Designing an antibody Fv against nucleoid-associated protein KDA98_02445

The target is nucleoid-associated protein KDA98_02445 from Acidimicrobiia, or possibly one domain of it.

Target sequence: MTTDPDDHLTPDAVEPPADAPDDPFAALLGGGGGGGGFDFGALMEQAGQMQAQLAAAQEQAASTVVEGVAGGGAVRVEVTGGWEFRSVAIHPDAVDPDDVEMLQDLVLAALNDAASAVAELQRDGLDLGDVDLGGLFGGG

Starting heavy and light variable domains, each numbered sequentially: VH: EVQLVQSGAEVKKPGASVKVSCKASGYTFKTDAIHWVRQAPGQGLEWMGRILTFKGKTNYAQKFQGRVTMTRDTSISTAYMELSRLRSDDTAVYYCARSRRDYWGQGTLVTVSS VL: QSVLTQPPSVSEAPRQRVTISCSGSSSKLDRFYIHWYQQLPGKAPKLLIYYNDKRPAGVSDRFSGSKSGTSASLAISGLQSEDEADYYCAAEDESNDHMVFGGGTKLTVL

A model of the two together, with the target as the first chain:
Amino acid sequence: MTTDPDDHLTPDAVEPPADAPDDPFAALLGGGGGGGGFDFGALMEQAGQMQAQLAAAQEQAASTVVEGVAGGGAVRVEVTGGWEFRSVAIHPDAVDPDDVEMLQDLVLAALNDAASAVAELQRDGLDLGDVDLGGLFGGG
Amino acid sequence: EVQLVQSGAEVKKPGASVKVSCKASGYTFKTDAIHWVRQAPGQGLEWMGRILTFKGKTNYAQKFQGRVTMTRDTSISTAYMELSRLRSDDTAVYYCARSRRDYWGQGTLVTVSS
Amino acid sequence: QSVLTQPPSVSEAPRQRVTISCSGSSSKLDRFYIHWYQQLPGKAPKLLIYYNDKRPAGVSDRFSGSKSGTSASLAISGLQSEDEADYYCAAEDESNDHMVFGGGTKLTVL
């Protein structure tokens, strides 16, 4: 009549099904490892999926274009999160043949601004909500 | 450390002019821009205009065209905003901010009363 | 000159999420950069979000921005009493020559 193998061992935790006798360790070691069993295969798969999600986020950031701006918009630079520079736009207000050093200063400021935008893009790409990257990747 | 330090509070009569200064430090002033924004008591923020510090070129909000003059002196890293023909509704706190508006001056209260 | 419309006030309970809207009076916002500022009483404005959805260093990830069509939004999650402030959107044209502020929104955390 009764075919429930594990209804005699009902702690608060999840119960493994067992048709077995009085051996309390059978549920932990046998093939019926439900309830109290630790599943190394599931843990390893979850770690693999998290690493794939991190790699995908890094690849997305590397292809995303951001902009650096200087001189109130007079010089603009587009760059990807992977440091591929895509365009430079220089408004005529930035160009004075008698003051090439000012143009050089504006370009340098725009490049530094673009670098800040890349850094912020990469920080945002690592923001995966509740994921604790420090515990998984050896961070503190 | 980026700082924008503005001149002190001013009291003016209607019809006068006021000139507020904004001294920058901790970054390269000459390759940036300065925005001027005001806020009347109990009111919202109002953009007045901006100046390109490398060139002195200005853009003003239409409301202030003809009454506002923005200038700068790159040798002392200082921007100026002058508002003329003051009236009582020009009473406000006047702010400067650098191009990205990530750093703001502390504000300058200008009171216009008879 | 486009007028940016914000609700005059919003309120929400602690630890909840609130969204503050910012809409143009007549046209799409796709040719404008949207910025968001927090202003505590008696203080200068503080930049929260720039270029529609980017957060400067030091701003909590509880703050997020978005732009779609004729409107933009600031979202604040996990509301705290320290979030009670005035919030302003601003539109800056693509040439960075002109900008305009919205009317501001007072946030109350109840």

All structures, and all gains, losses and ties in binding, are computed rather than measured.

The first round combines heavy D32L with light S95N, and the predicted interaction is far weaker than for the starting design, our initial reference. Heavy Asp32, in CDR-H1, lies at the edge of the target loop containing Gly71 and Gly72, while light Ser95, in CDR-L3, grazes target Arg76. With both replaced, no reliable pose emerges. The loss cannot be assigned to either replacement alone, and both are discarded.

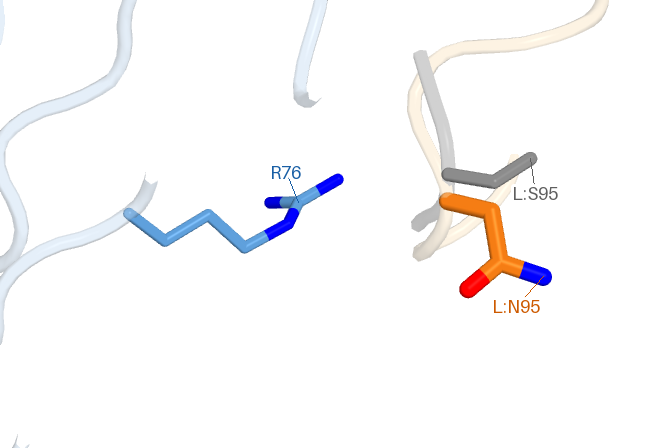
Light S95N beside target Arg76, with the old side chain in gray, the new one in orange and target residues in blue. Dashes in these pictures mark polar contacts in a single prediction; some don't hold up in repeat predictions, and the text doesn't count them.

After light R31G in round 2, the binder is expected to bind about as before. Neither arginine nor glycine at this CDR-L1 position makes a lasting contact with the target, which probably explains why so large a side chain can be spared. The reference is unchanged.

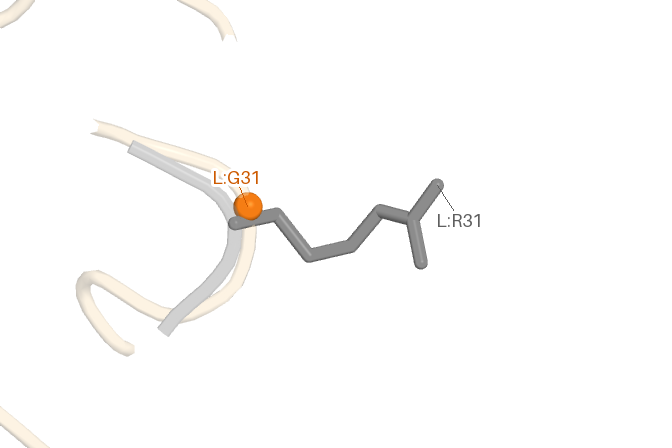
Light R31G, with the old binder laid onto the new pose and no target residue near enough to be drawn.

Following heavy R100G in round 3, the modelled complex is about equally stable. Arg100 in CDR-H3 forms a salt bridge with Asp113 on a target helix, whereas glycine makes no steady contact. The bridge evidently adds little overall, perhaps because pairing charges barely repays the cost of drawing them out of water. The reference keeps its arginine.

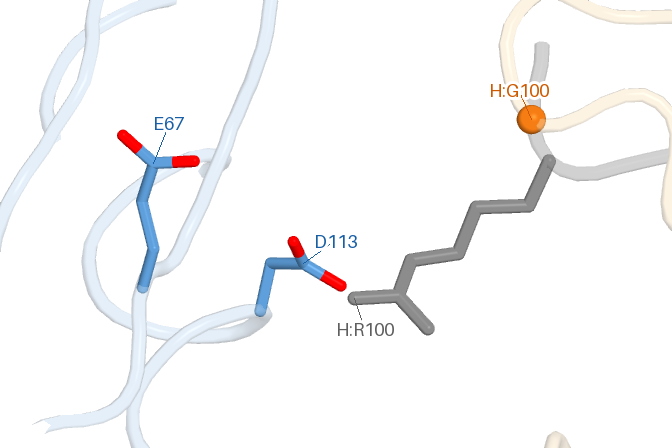
Heavy R100G with target Glu67 and Asp113.

Round 4 tests heavy D32N alone, and the prediction is a large loss in affinity. Asparagine is nearly the same size as aspartate but uncharged, yet the binder no longer finds a convincing pose. The faint contacts of Asp32 with target Gly71 and Gly72 do not explain this. Its carboxylate may support the shape of the binder's own loops, which would also fit the first round. Asp32 stays.

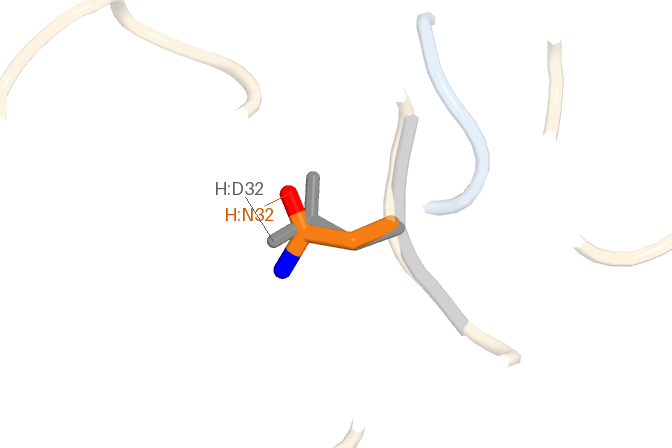
Heavy D32N, with no target residue near enough to be drawn.

In round 5, the form carrying heavy A33P and light R55V is predicted to grip the target less tightly. Heavy Ala33 in CDR-H1 only brushes target Gly72, while proline packs against Gly71 and Gly72, and heavy Thr31 gains contact with target Ala109. However, heavy Lys55 loses its hydrogen bond to the backbone of target Asp93, and heavy Lys57 stops packing on that residue. Light position 55, in CDR-L2, has no steady contact before or after. Proline may distort its loop, but the paired replacements leave the cause open, and neither is kept.

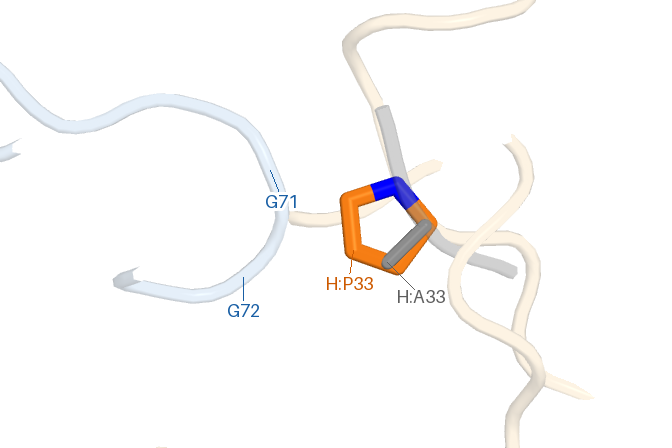
Heavy A33P with target Gly71 and Gly72.

Round 6 pairs heavy K55N with heavy R100K and, relative to the reference, makes the predicted interaction stronger. Lys55 in CDR-H2 offers target Asp93 a salt bridge, a backbone hydrogen bond and packing, whereas asparagine scarcely reaches it. Lys100 preserves the bridge to target Asp113. Elsewhere, heavy Lys30 now packs on target Asp105, and heavy Lys57 loses its packing on Asp93. These contacts offer no clear reason for the gain, and neither replacement can take sole credit. Both enter the new reference.

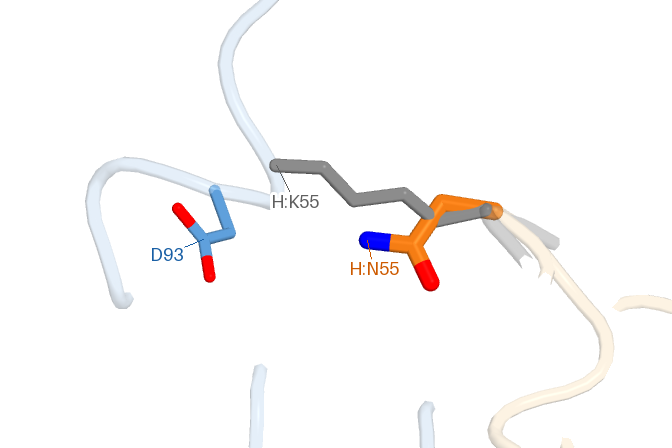
Heavy K55N with target Asp93.

After heavy N55D in round 7, the binder is expected to bind much more loosely. Like asparagine, aspartate only skims target Asp93, but it brings a negative charge close to another. Heavy Phe54 loses its packing on Asp93 and heavy Lys30 its packing on target Asp105, although light Arg55 gains a salt bridge with target Asp124. Repulsion is the likely cause, since the two side chains differ little in shape. Asn55 is retained.

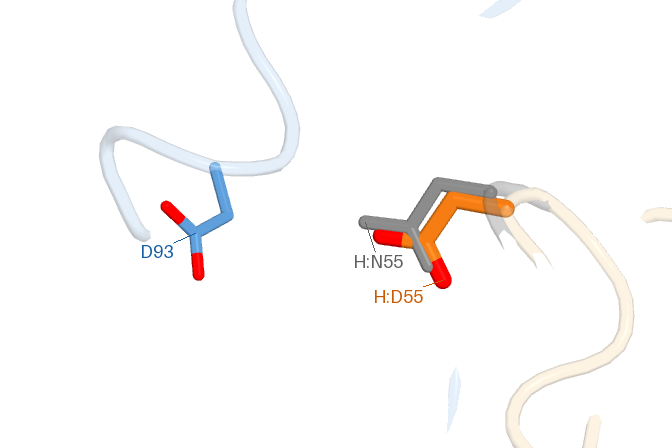
Heavy N55D with target Asp93.

Following heavy A33Y in round 8, the modelled complex is far less stable. Tyrosine packs on target Gly72, which alanine barely reaches, but heavy Leu52 loses its own packing there. Glycines have no side chains, so a binder can approach their backbone closely, and a bulky ring probably obstructs that approach. The reference keeps Ala33.

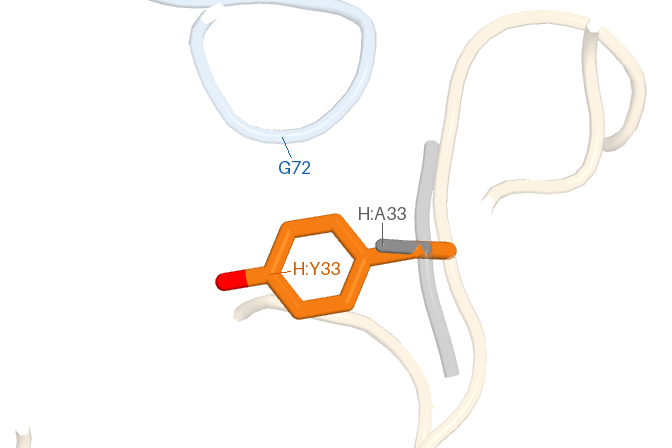
Heavy A33Y with target Gly72.

Round 9 tests heavy L52V, and the prediction is a gain in affinity. Leucine at this CDR-H2 position packs on target Gly72, while the shorter valine packs on Gly71. On the other chain, light Arg55 forms a salt bridge with target Asp124. A compact hydrophobic side chain may let the Fv settle better against the glycine loop. The distant bridge is no sufficient explanation, since it also appears in round 7. Val52 joins the reference.

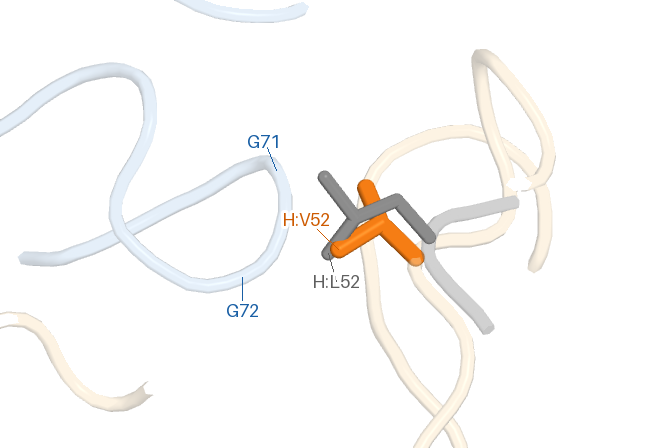
Heavy L52V with target Gly71 and Gly72.

In round 10, the heavy N55M form is predicted to grip the target about as tightly as the reference. Methionine packs on target Asp93, which asparagine hardly touches, but a nonpolar side chain probably gains little against a charged residue. The position appears to tolerate quite different uncharged side chains. Asn55 remains.

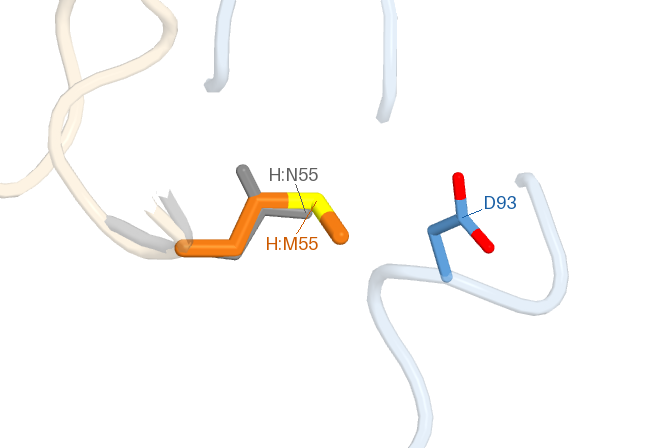
Heavy N55M with target Asp93.

Round 11 combines heavy K57N with light A57Q, leaving the predicted interaction neither clearly stronger nor weaker. In CDR-H2, the salt bridge from heavy Lys57 to target Asp93 gives way to a hydrogen bond from asparagine. In CDR-L2, light Ala57 grazes target Glu120, and glutamine grazes Arg123 as well. Both exchanges may be minor, or their effects may cancel. Neither is carried forward.

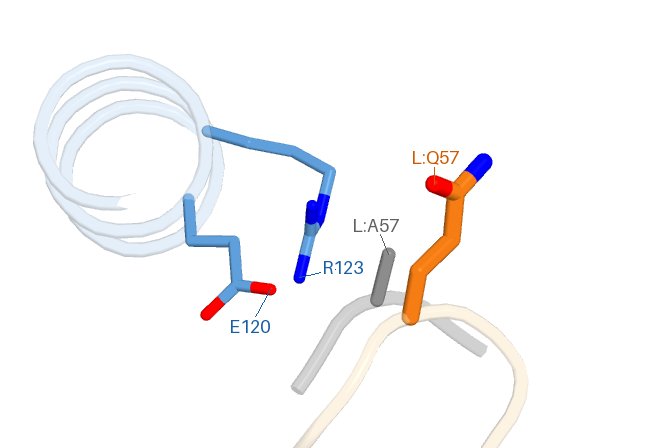
Light A57Q with target Glu120 and Arg123.

After heavy F54L in round 12, the binder is expected to bind far more loosely. Phe54 in CDR-H2 packs among target Gly71, Ala74, Asp93, Ala94, Met102 and Leu106, a largely nonpolar site where loop, strand and helices meet. With leucine, no dependable pose is found. Hydrophobicity alone seems insufficient here, and the broad, flat ring is probably needed to fill the site. Phe54 stays.

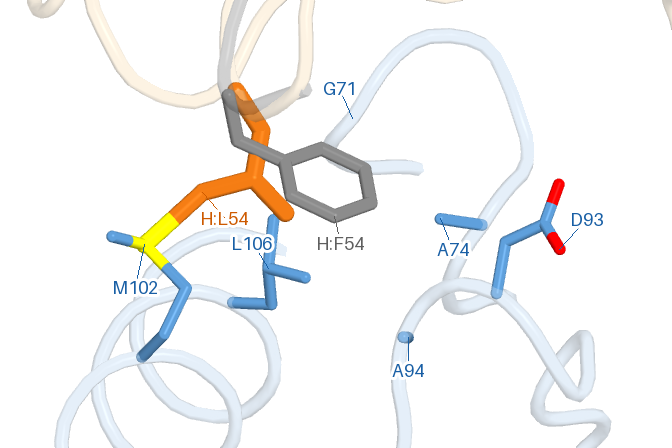
Heavy F54L with target Gly71, Ala74, Asp93, Ala94, Met102 and Leu106.

Following light K54M in round 13, the modelled complex is more stable. Lys54 in CDR-L2 packs only on Val66, in a target strand. Methionine keeps that contact and also reaches Ala117 and Leu121 on a neighbouring helix. It is similarly long and flexible but uncharged, so it can presumably cover this hydrophobic patch without the cost of burying a charge. Light Met54 enters the reference.

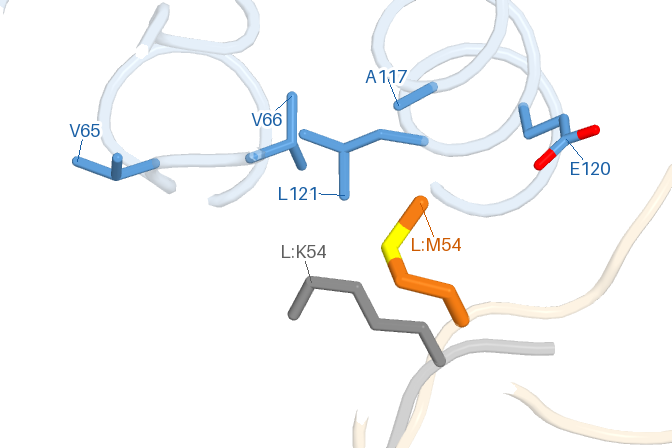
Light K54M with target Val65, Val66, Ala117, Glu120 and Leu121.

Round 14 tests heavy F54L on this updated reference, and the prediction is a large loss in affinity. This time leucine is placed against target Met102 and Leu106, but it misses the contacts that phenylalanine makes with Gly71, Ala74, Asp93 and Ala94. The improved light-chain patch apparently cannot make up for a partly filled site. Phe54 is retained.

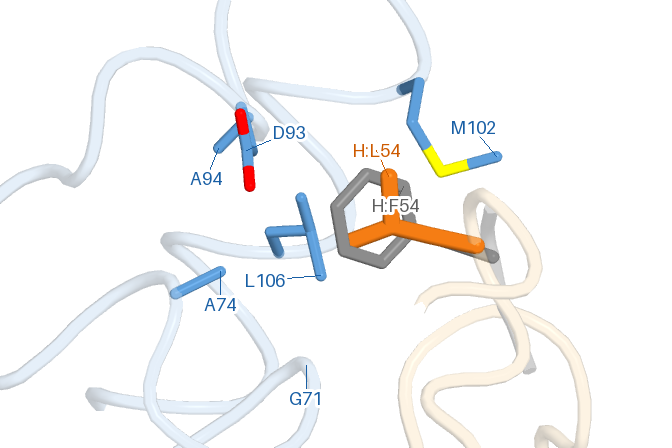
Heavy F54L with target Gly71, Ala74, Asp93, Ala94, Met102 and Leu106.

The best design overall carries heavy L52V, K55N and R100K together with light K54M. It is predicted to bind far better than the starting design, with a confidently modelled interface.

Final sequences: VH: EVQLVQSGAEVKKPGASVKVSCKASGYTFKTDAIHWVRQAPGQGLEWMGRIVTFNGKTNYAQKFQGRVTMTRDTSISTAYMELSRLRSDDTAVYYCARSKRDYWGQGTLVTVSS VL: QSVLTQPPSVSEAPRQRVTISCSGSSSKLDRFYIHWYQQLPGKAPKLLIYYNDMRPAGVSDRFSGSKSGTSASLAISGLQSEDEADYYCAAEDESNDHMVFGGGTKLTVL

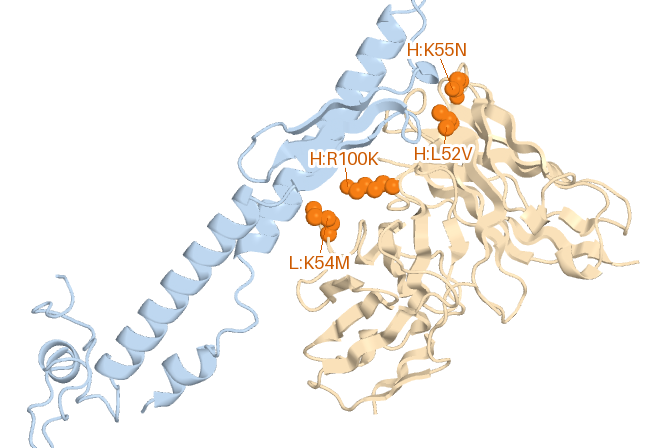
The whole final complex, with the target in pale blue, the binder in pale orange and the side chains that differ from the start as orange spheres.

Against this target, the predictions favor filling two hydrophobic sites: an aromatic ring at heavy 54 beside target Met102 and Leu106, and a flexible nonpolar side chain at light 54 across target Val66, Ala117 and Leu121. At the target's glycine loop they favor compact residues, heavy Val52 and Ala33, with heavy Asp32 preserved. Heavy Thr31 and Arg50 hydrogen-bond to that loop's backbone in the final model, and light Glu94, Ser95 and Asn96 to target Arg76, although these bonds are not tested individually.

Acidic target residues meet basic partners in that model: heavy Lys57 pairs with Asp93, heavy Lys100 now with Glu120, and light Arg55 with Asp124. Yet a salt bridge can be given up at little predicted cost, and heavy 55 does well with an uncharged side chain. The predictions argue against a negative charge at heavy 55, a bulky residue at heavy 33, the loss of aspartate at heavy 32, and shrinking heavy Phe54 to leucine.